# Designing a minibinder for a thioesterase domain-containing protein

The target is a thioesterase domain-containing protein from Candidatus Yanofskybacteria.

Target sequence: MNERIDQLRQRFDTEPLVIFMDIKLEKIGKGYAVLTALIRPEFLIAGKRIVQGGVIDVIADFAGVYAAMSTIPVSEEEFHTPAQTLTTHFLRPISGDEHLIRAVALVSDETRGHVIVNVDTYTAAEFAPHVNSNKKASTRICFSKPRKR

Starting binder sequence: SEFVDFLIAQFQQGEHAGQLQYLAKKTQRKMAETGNDDPEAVAREVLKDTFGDEIDEAQLQAMIELVLARMRAQ

Backbone model:
Amino acid sequence: MNERIDQLRQRFDTEPLVIFMDIKLEKIGKGYAVLTALIRPEFLIAGKRIVQGGVIDVIADFAGVYAAMSTIPVSEEEFHTPAQTLTTHFLRPISGDEHLIRAVALVSDETRGHVIVNVDTYTAAEFAPHVNSNKKASTRICFSKPRKR
Amino acid sequence: SEFVDFLIAQFQQGEHAGQLQYLAKKTQRKMAETGNDDPEAVAREVLKDTFGDEIDEAQLQAMIELVLARMRAQ
């Protein structure tokens, strides 16, 4: 329905790292994206059965950039991406015994030059009202917008 | 959808304040751009545009109340 959203859905499946990690685009709309990834042995810190923080950051980065790009009208150029800044607070470890990583990216501010996205990472399989207390990580991402002219 | 129920619950608990603020700012900008001074009507339009088929009427009403409350708190 929205031309930009349709373009992003099609592009998502062509991203080499998305394919390599088998990340799925669960939802996308204007200013939000929800991505999932099944937890794989390759995601774990050697010897600790805990998901590598870098894996969380990669998933959050993709969720954030797609949430940000979804706010750009089709009449404007896309971001030159990558993120200008990415800061993650690792709140609780994700156990290798869990099955799914879900990143919920929500645009929280937009200026002429930037889009700010907050991405929260969970391991819940469903959106339930009580799942909020199990947030595993919180990421803030700043994207530079293309200049007009 | 269950995603919108999740967001409503998050906003009611004070979580994701930035996203709620962003929706409030979009509503205010849209009011200024269109000259429409009915905040409820503009918030409805912004939320329908944002969430599309994910949001039903009951969820829309709850979300409108949250957006309007946020606008008044500014």

All structures and binding effects here come from computation, not measurement.

## Round 1: Q19M

The binder's Q19, in helix 2, rests against target L106 and hydrogen bonds to the backbone of V107. With Q19M, predicted affinity rises, and this variant becomes the baseline.

Methionine keeps the L106 contact but gives up the hydrogen bond. Elsewhere, binder Q13 gains a bond to the target's P129 backbone, while binder Y22 loses one to E110. A nonpolar side chain probably makes a better neighbour for leucine.

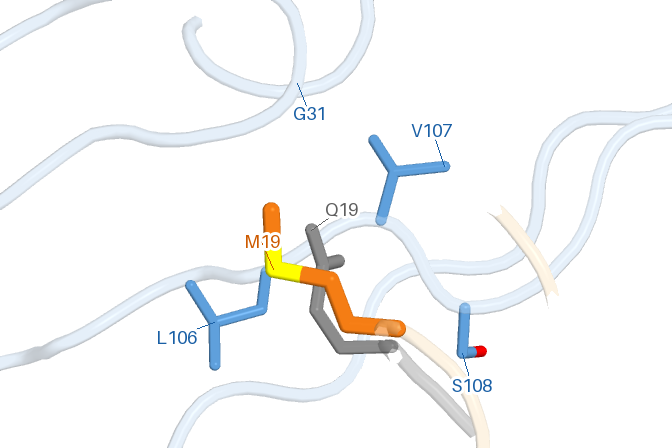
Q19M beside target L106 and V107, with the old side chain in gray, the new one in orange and target residues in blue. Throughout, dashed lines are the polar contacts of just the one model drawn; some don't hold up in repeat predictions, and the text doesn't count them.

## Round 2: Y22W, F51M, E54Y

Binder Y22 lies against target V107, F51 in helix 3 against Y32, and the loop residue E54 forms a salt bridge with K27. The triple variant is predicted to bind less tightly than the baseline, and is dropped.

W22 reaches target K30, G31 and T71 and hydrogen bonds to E110. Y54 makes new contacts too, including target R9 and I28, but cannot keep the salt bridge, and M51 only grazes Y32. Those losses may outweigh the gains.

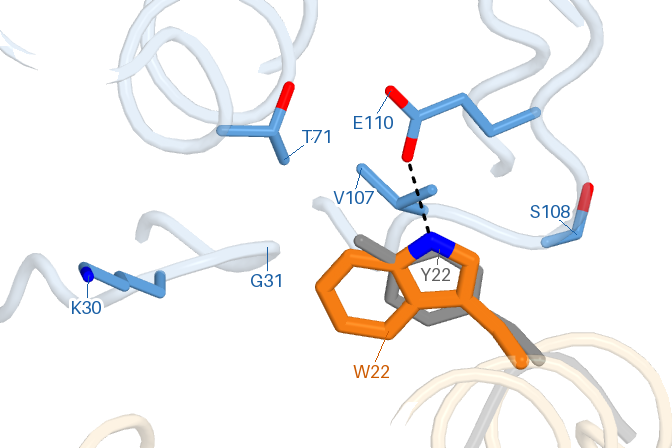
Y22W among target K30, G31, T71, V107 and E110.

## Round 3: E2S, G18Q, Y22I

Binder E2 touches target F127 and sits near the like-charged E126. G18 skims V107 and S108, and Y22 leans on V107. The computed outcome is strongly negative for binding, so the baseline stands.

I22 contacts target L106, S108 and N118 instead, and binder K25 loses its salt bridge with D109. S2 and Q18 make only glancing contact. Helix 2 may be seated differently, though no single mutation can be blamed.

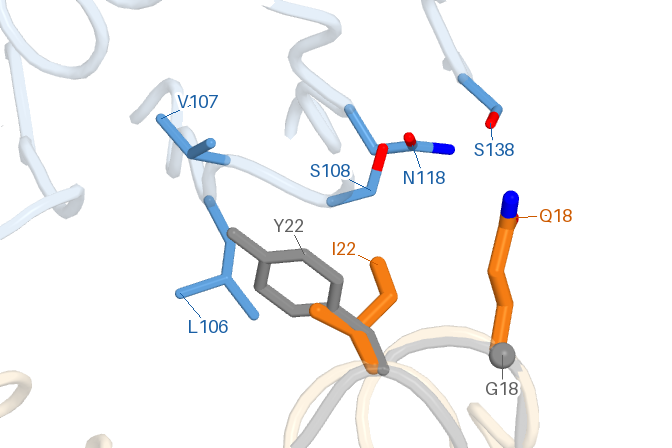
Y22I and G18Q near target L106, S108 and N118, with the old binder laid onto the new pose.

## Round 4: T50W, F51M

In helix 3, binder T50 brushes target G29, K30 and Y32, while F51 sits against Y32. With both mutations, affinity is expected to decrease, and neither is kept.

Both new side chains contact target Y32, and W50 hydrogen bonds to the K30 backbone. These contacts don't explain the decline, although F51M has now appeared in two unfavorable variants.

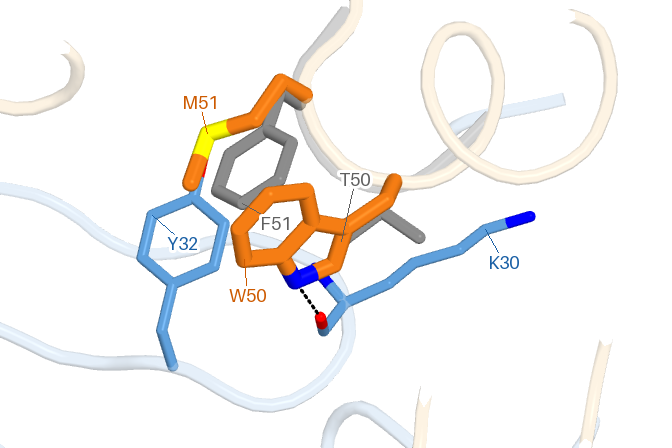
T50W and F51M next to target K30 and Y32.

## Round 5: F6W, Q10E, R70Q

In helix 1, binder F6 nestles against target Y122 and F127, and Q10 grazes Y122, P129 and N132. R70, in helix 4, has no lasting target contact. This variant is predicted to bind more tightly, and all three mutations enter the baseline.

W6 keeps both aromatic partners and adds target V104 and V131, while E10 and Q70 contribute little or no contact. Binder L7, A9 and Q13 lose contacts, and T50 gains a backbone hydrogen bond with target K30. Fuller coverage of a hydrophobic patch by tryptophan is a plausible explanation, but F6W is not tested separately.

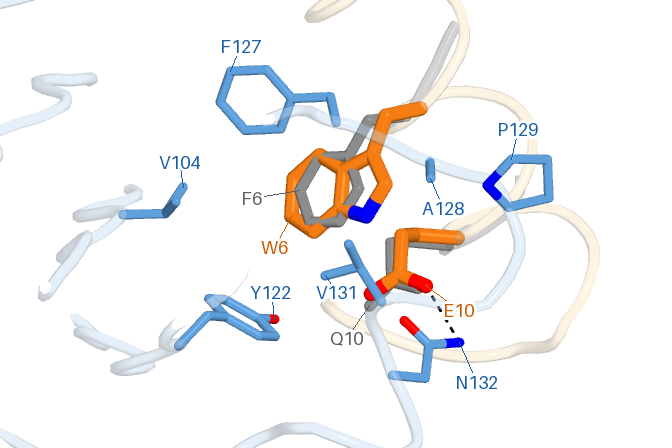
F6W and Q10E near target V104, Y122, F127, V131 and N132.

## Round 6: H16F

The binder's loop residue H16 touches target L106 and hydrogen bonds to D120. Against the baseline, H16F computes as negative for binding and is set aside.

Phenylalanine contacts target V104, L106 and D120, but cannot make the hydrogen bond. Binder E15 also ends up near the like-charged D120. Putting a nonpolar ring against that carboxylate probably costs more than the added packing returns.

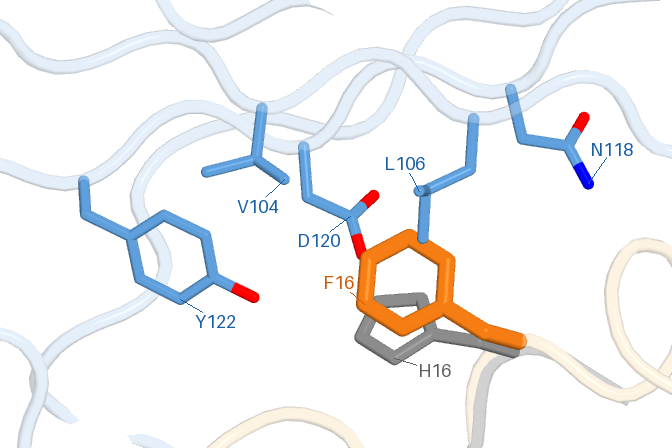
H16F beside target V104, L106 and D120.

## Round 7: Y22W, R29K, T50A

Binder Y22 now lies against target V107, D109 and E110, and R29 just reaches E110. T50 contacts Y32 and bonds to K30, backbone to backbone. With these three mutations, predicted affinity stays about where it was, so the baseline does too.

W22 adds target G31 and T71 and a hydrogen bond to E110, while K29 has no stable contact. A50 trades Y32 for packing on K30 and retains the backbone bond. The changes could each be minor, or could cancel.

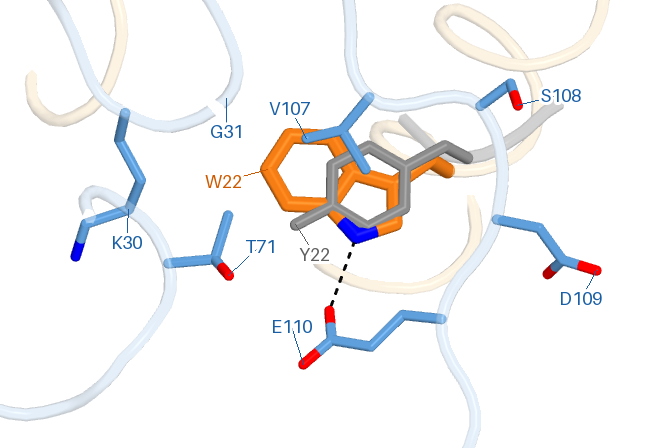
Y22W near target G31, T71, V107, D109 and E110.

## Round 8: Y22W

Here the only change is to binder Y22, the neighbour of target V107, D109 and E110. Taken alone, Y22W is expected to bind about as tightly as the baseline, and it is not adopted.

Tryptophan again reaches target G31 and T71 and hydrogen bonds to E110, and binder M19 picks up Y32. Either ring seems to serve here: a wider footprint does not automatically improve the prediction.

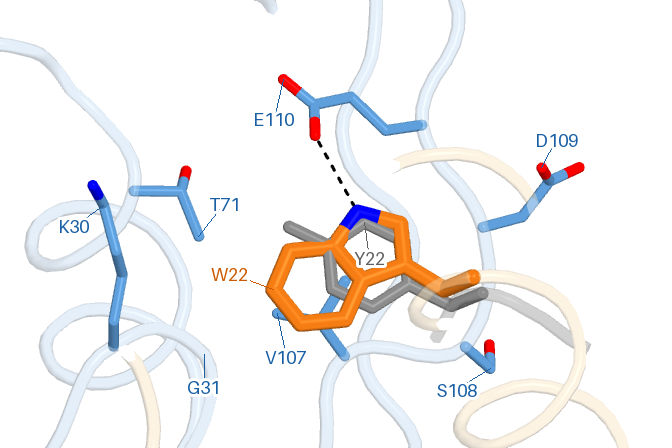
Y22W with target G31, T71, V107 and E110.

## Round 9: Y22W, T50A

This round pairs the swap at binder Y22, beside target V107, with one at T50, which touches Y32 and the K30 backbone. The computed effect on binding is roughly flat, leaving the baseline unchanged.

W22 makes the same contacts as before, plus target K30. A50 loses Y32 but keeps the backbone hydrogen bond. Since Y22W alone is also neutral, the threonine side chain appears dispensable in this setting.

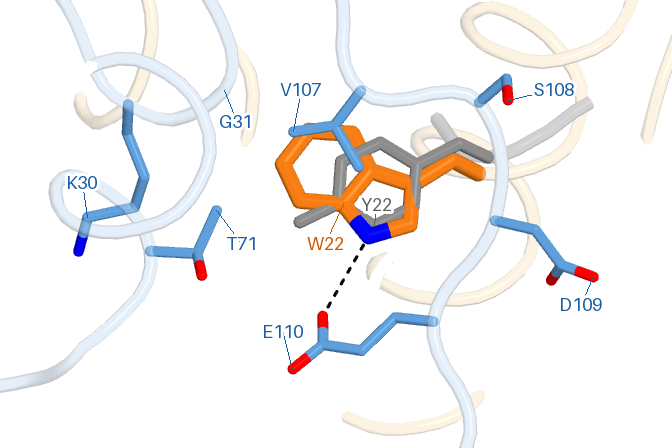
Y22W alongside target K30, G31, T71, V107 and E110.

## Round 10: H16F, Q59E

Binder H16 contacts target L106 and bonds to D120, whereas Q59 in helix 4 has no regular partner on the target. With this pair of mutations, expected affinity falls, and both are discarded.

E59 stays out of the interface. F16 again presses on target D120 without a hydrogen bond, and binder E15 again sits near that acid. H16F is the likely cause, given round 6.

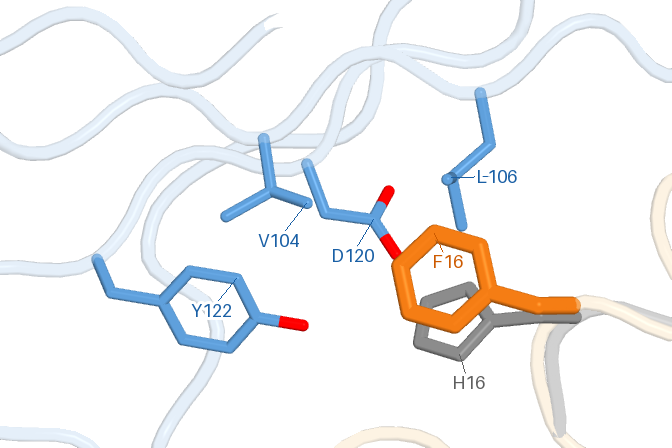
H16F near target L106 and D120.

## Round 11: D5K, E10A, G18D

Binder D5 has no persistent target contact, E10 skims Y122 and N132, and G18 skims V107 and S108. The variant is predicted to bind more weakly than the baseline and goes no further.

K5 and A10 have no consistent contacts. D18 rests on target S108 and forms a salt bridge with R140. That looks favorable, so the contacts leave this result unexplained.

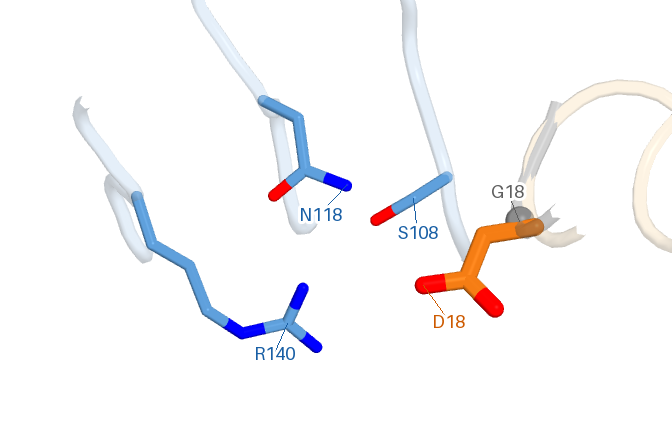
G18D beside target S108 and R140.

## Round 12: W6F, H16R, T50V

Binder W6 covers target V104, Y122, F127 and V131. H16 sits at L106 and D120, and T50 at K30 and Y32. Computed binding is far poorer than the baseline's, so none of these mutations is kept.

R16 forms a salt bridge with target D120, and V50 keeps the backbone bond to K30, but F6 loses V104 and Y122. Reduced hydrophobic coverage would fit round 5, though arginine or valine could also be costly.

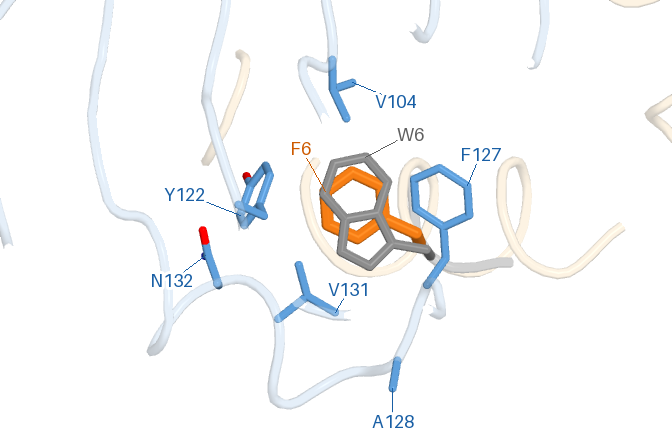
W6F near target V104, Y122, F127 and V131.

## Round 13: F3L, T50V, F51M

Binder F3, in helix 1, fits among target K27, Y32, V34 and F127. T50 and F51 also touch Y32. With all three replaced, modelled affinity drops sharply, and the baseline holds.

L3 retains the same partners and V50 contacts target K30 and Y32, but M51 hardly reaches Y32. Removing two aromatic rings around this tyrosine may loosen the fit. T50V, shared with round 12, is also a suspect.

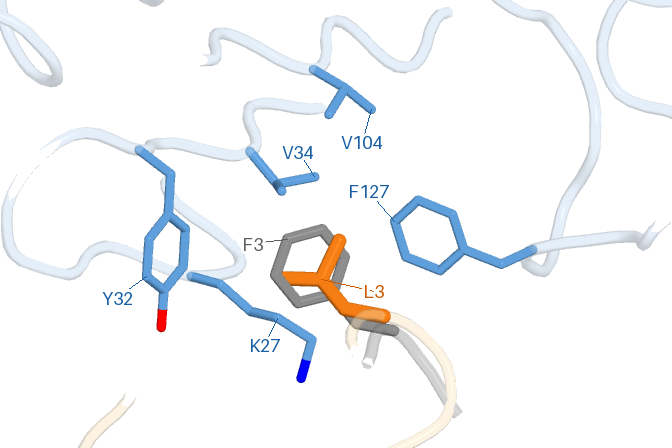
F3L among target K27, Y32, V34 and F127.

## Round 14: E15R, F51L, E54R

Binder E15 lies at the edge of target N132 and K135, F51 contacts Y32, and E54 pairs with K27. This variant is predicted to bind much less tightly and is rejected.

Its position on the target is too uncertain to read new contacts from. Both charge reversals put arginine where an acid sat near a target lysine, so repulsion is plausible, and leucine removes the ring beside Y32.

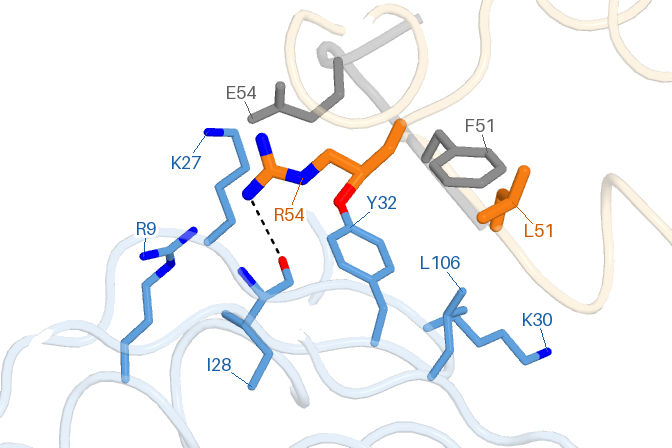
E54R and F51L with target K27, K30 and Y32.

## Round 15: H16Y, D49S

Binder H16 hydrogen bonds to target D120 next to L106, and D49 in helix 3 forms a salt bridge with K30. The computed outcome is negative for binding, and neither mutation carries forward.

Y16 hydrogen bonds to target D120 and Y122, while S49 replaces the salt bridge with a hydrogen bond. The lost charge pair may be responsible, or position 16 may need histidine's compact size as well as its polarity.

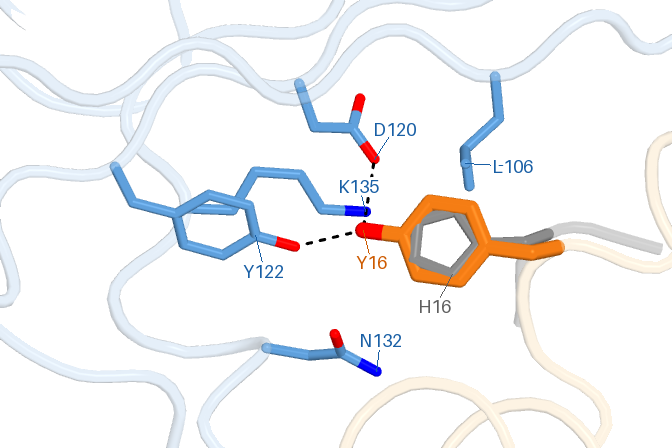
H16Y near target L106, D120 and Y122.

## Round 16: M19F, Y22W

Binder M19 rests on target L106, and Y22 on V107, D109 and E110. With both mutations, affinity is expected to increase, and the pair joins the baseline.

F19 spans target G31, L106 and V107. W22 contacts K30, G31, T71 and V107 and hydrogen bonds to E110. Because Y22W alone is neutral, the gain probably comes from phenylalanine filling this site more fully, either by itself or together with the neighbouring tryptophan.

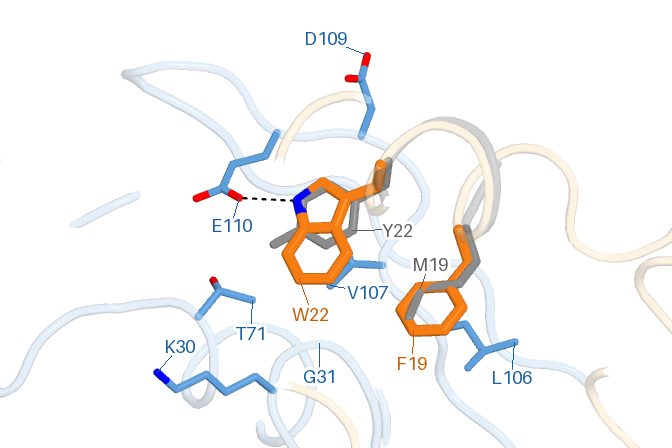
Y22W and M19F against target K30, G31, T71, L106, V107 and E110.

## The final design

The round 16 variant is the best overall, carrying F6W, Q10E, Q19F, Y22W and R70Q. It is predicted to bind far better than the starting design, with a confidently modelled interface.

Final binder sequence: SEFVDWLIAEFQQGEHAGFLQWLAKKTQRKMAETGNDDPEAVAREVLKDTFGDEIDEAQLQAMIELVLAQMRAQ

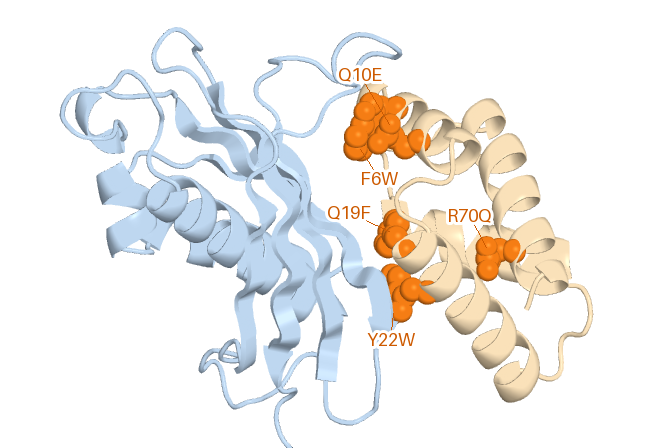
The final complex, with the target in pale blue, the binder in pale orange and side chains that differ from the start as orange spheres.

## What this target wants

The predictions favor an aromatic core. Binder F3 and W6 cover the patch formed by target Y32, V34, V104, Y122 and F127, and F51 adds a ring against Y32. Position 19 favors a large nonpolar side chain over target L106 and V107. Position 22 accepts tyrosine or tryptophan, with tryptophan the version tested beside F19.

Around that core, the favored design pairs opposite charges: binder E15 with target K135, K25 with D109, D49 with K30 and E54 with K27. Histidine is the preferred residue at binder position 16, although its hydrogen bond to target D120 is absent from the final model. Position 50 bonds through its backbone and tolerates alanine alongside W22.

The clearest thing to avoid is phenylalanine at binder position 16. The predictions also disfavor variants that replace aromatics at 3, 6, 22 or 51 with smaller side chains, put valine or tryptophan at 50, or remove the acids facing the target's lysines, though those changes were only tested in combinations.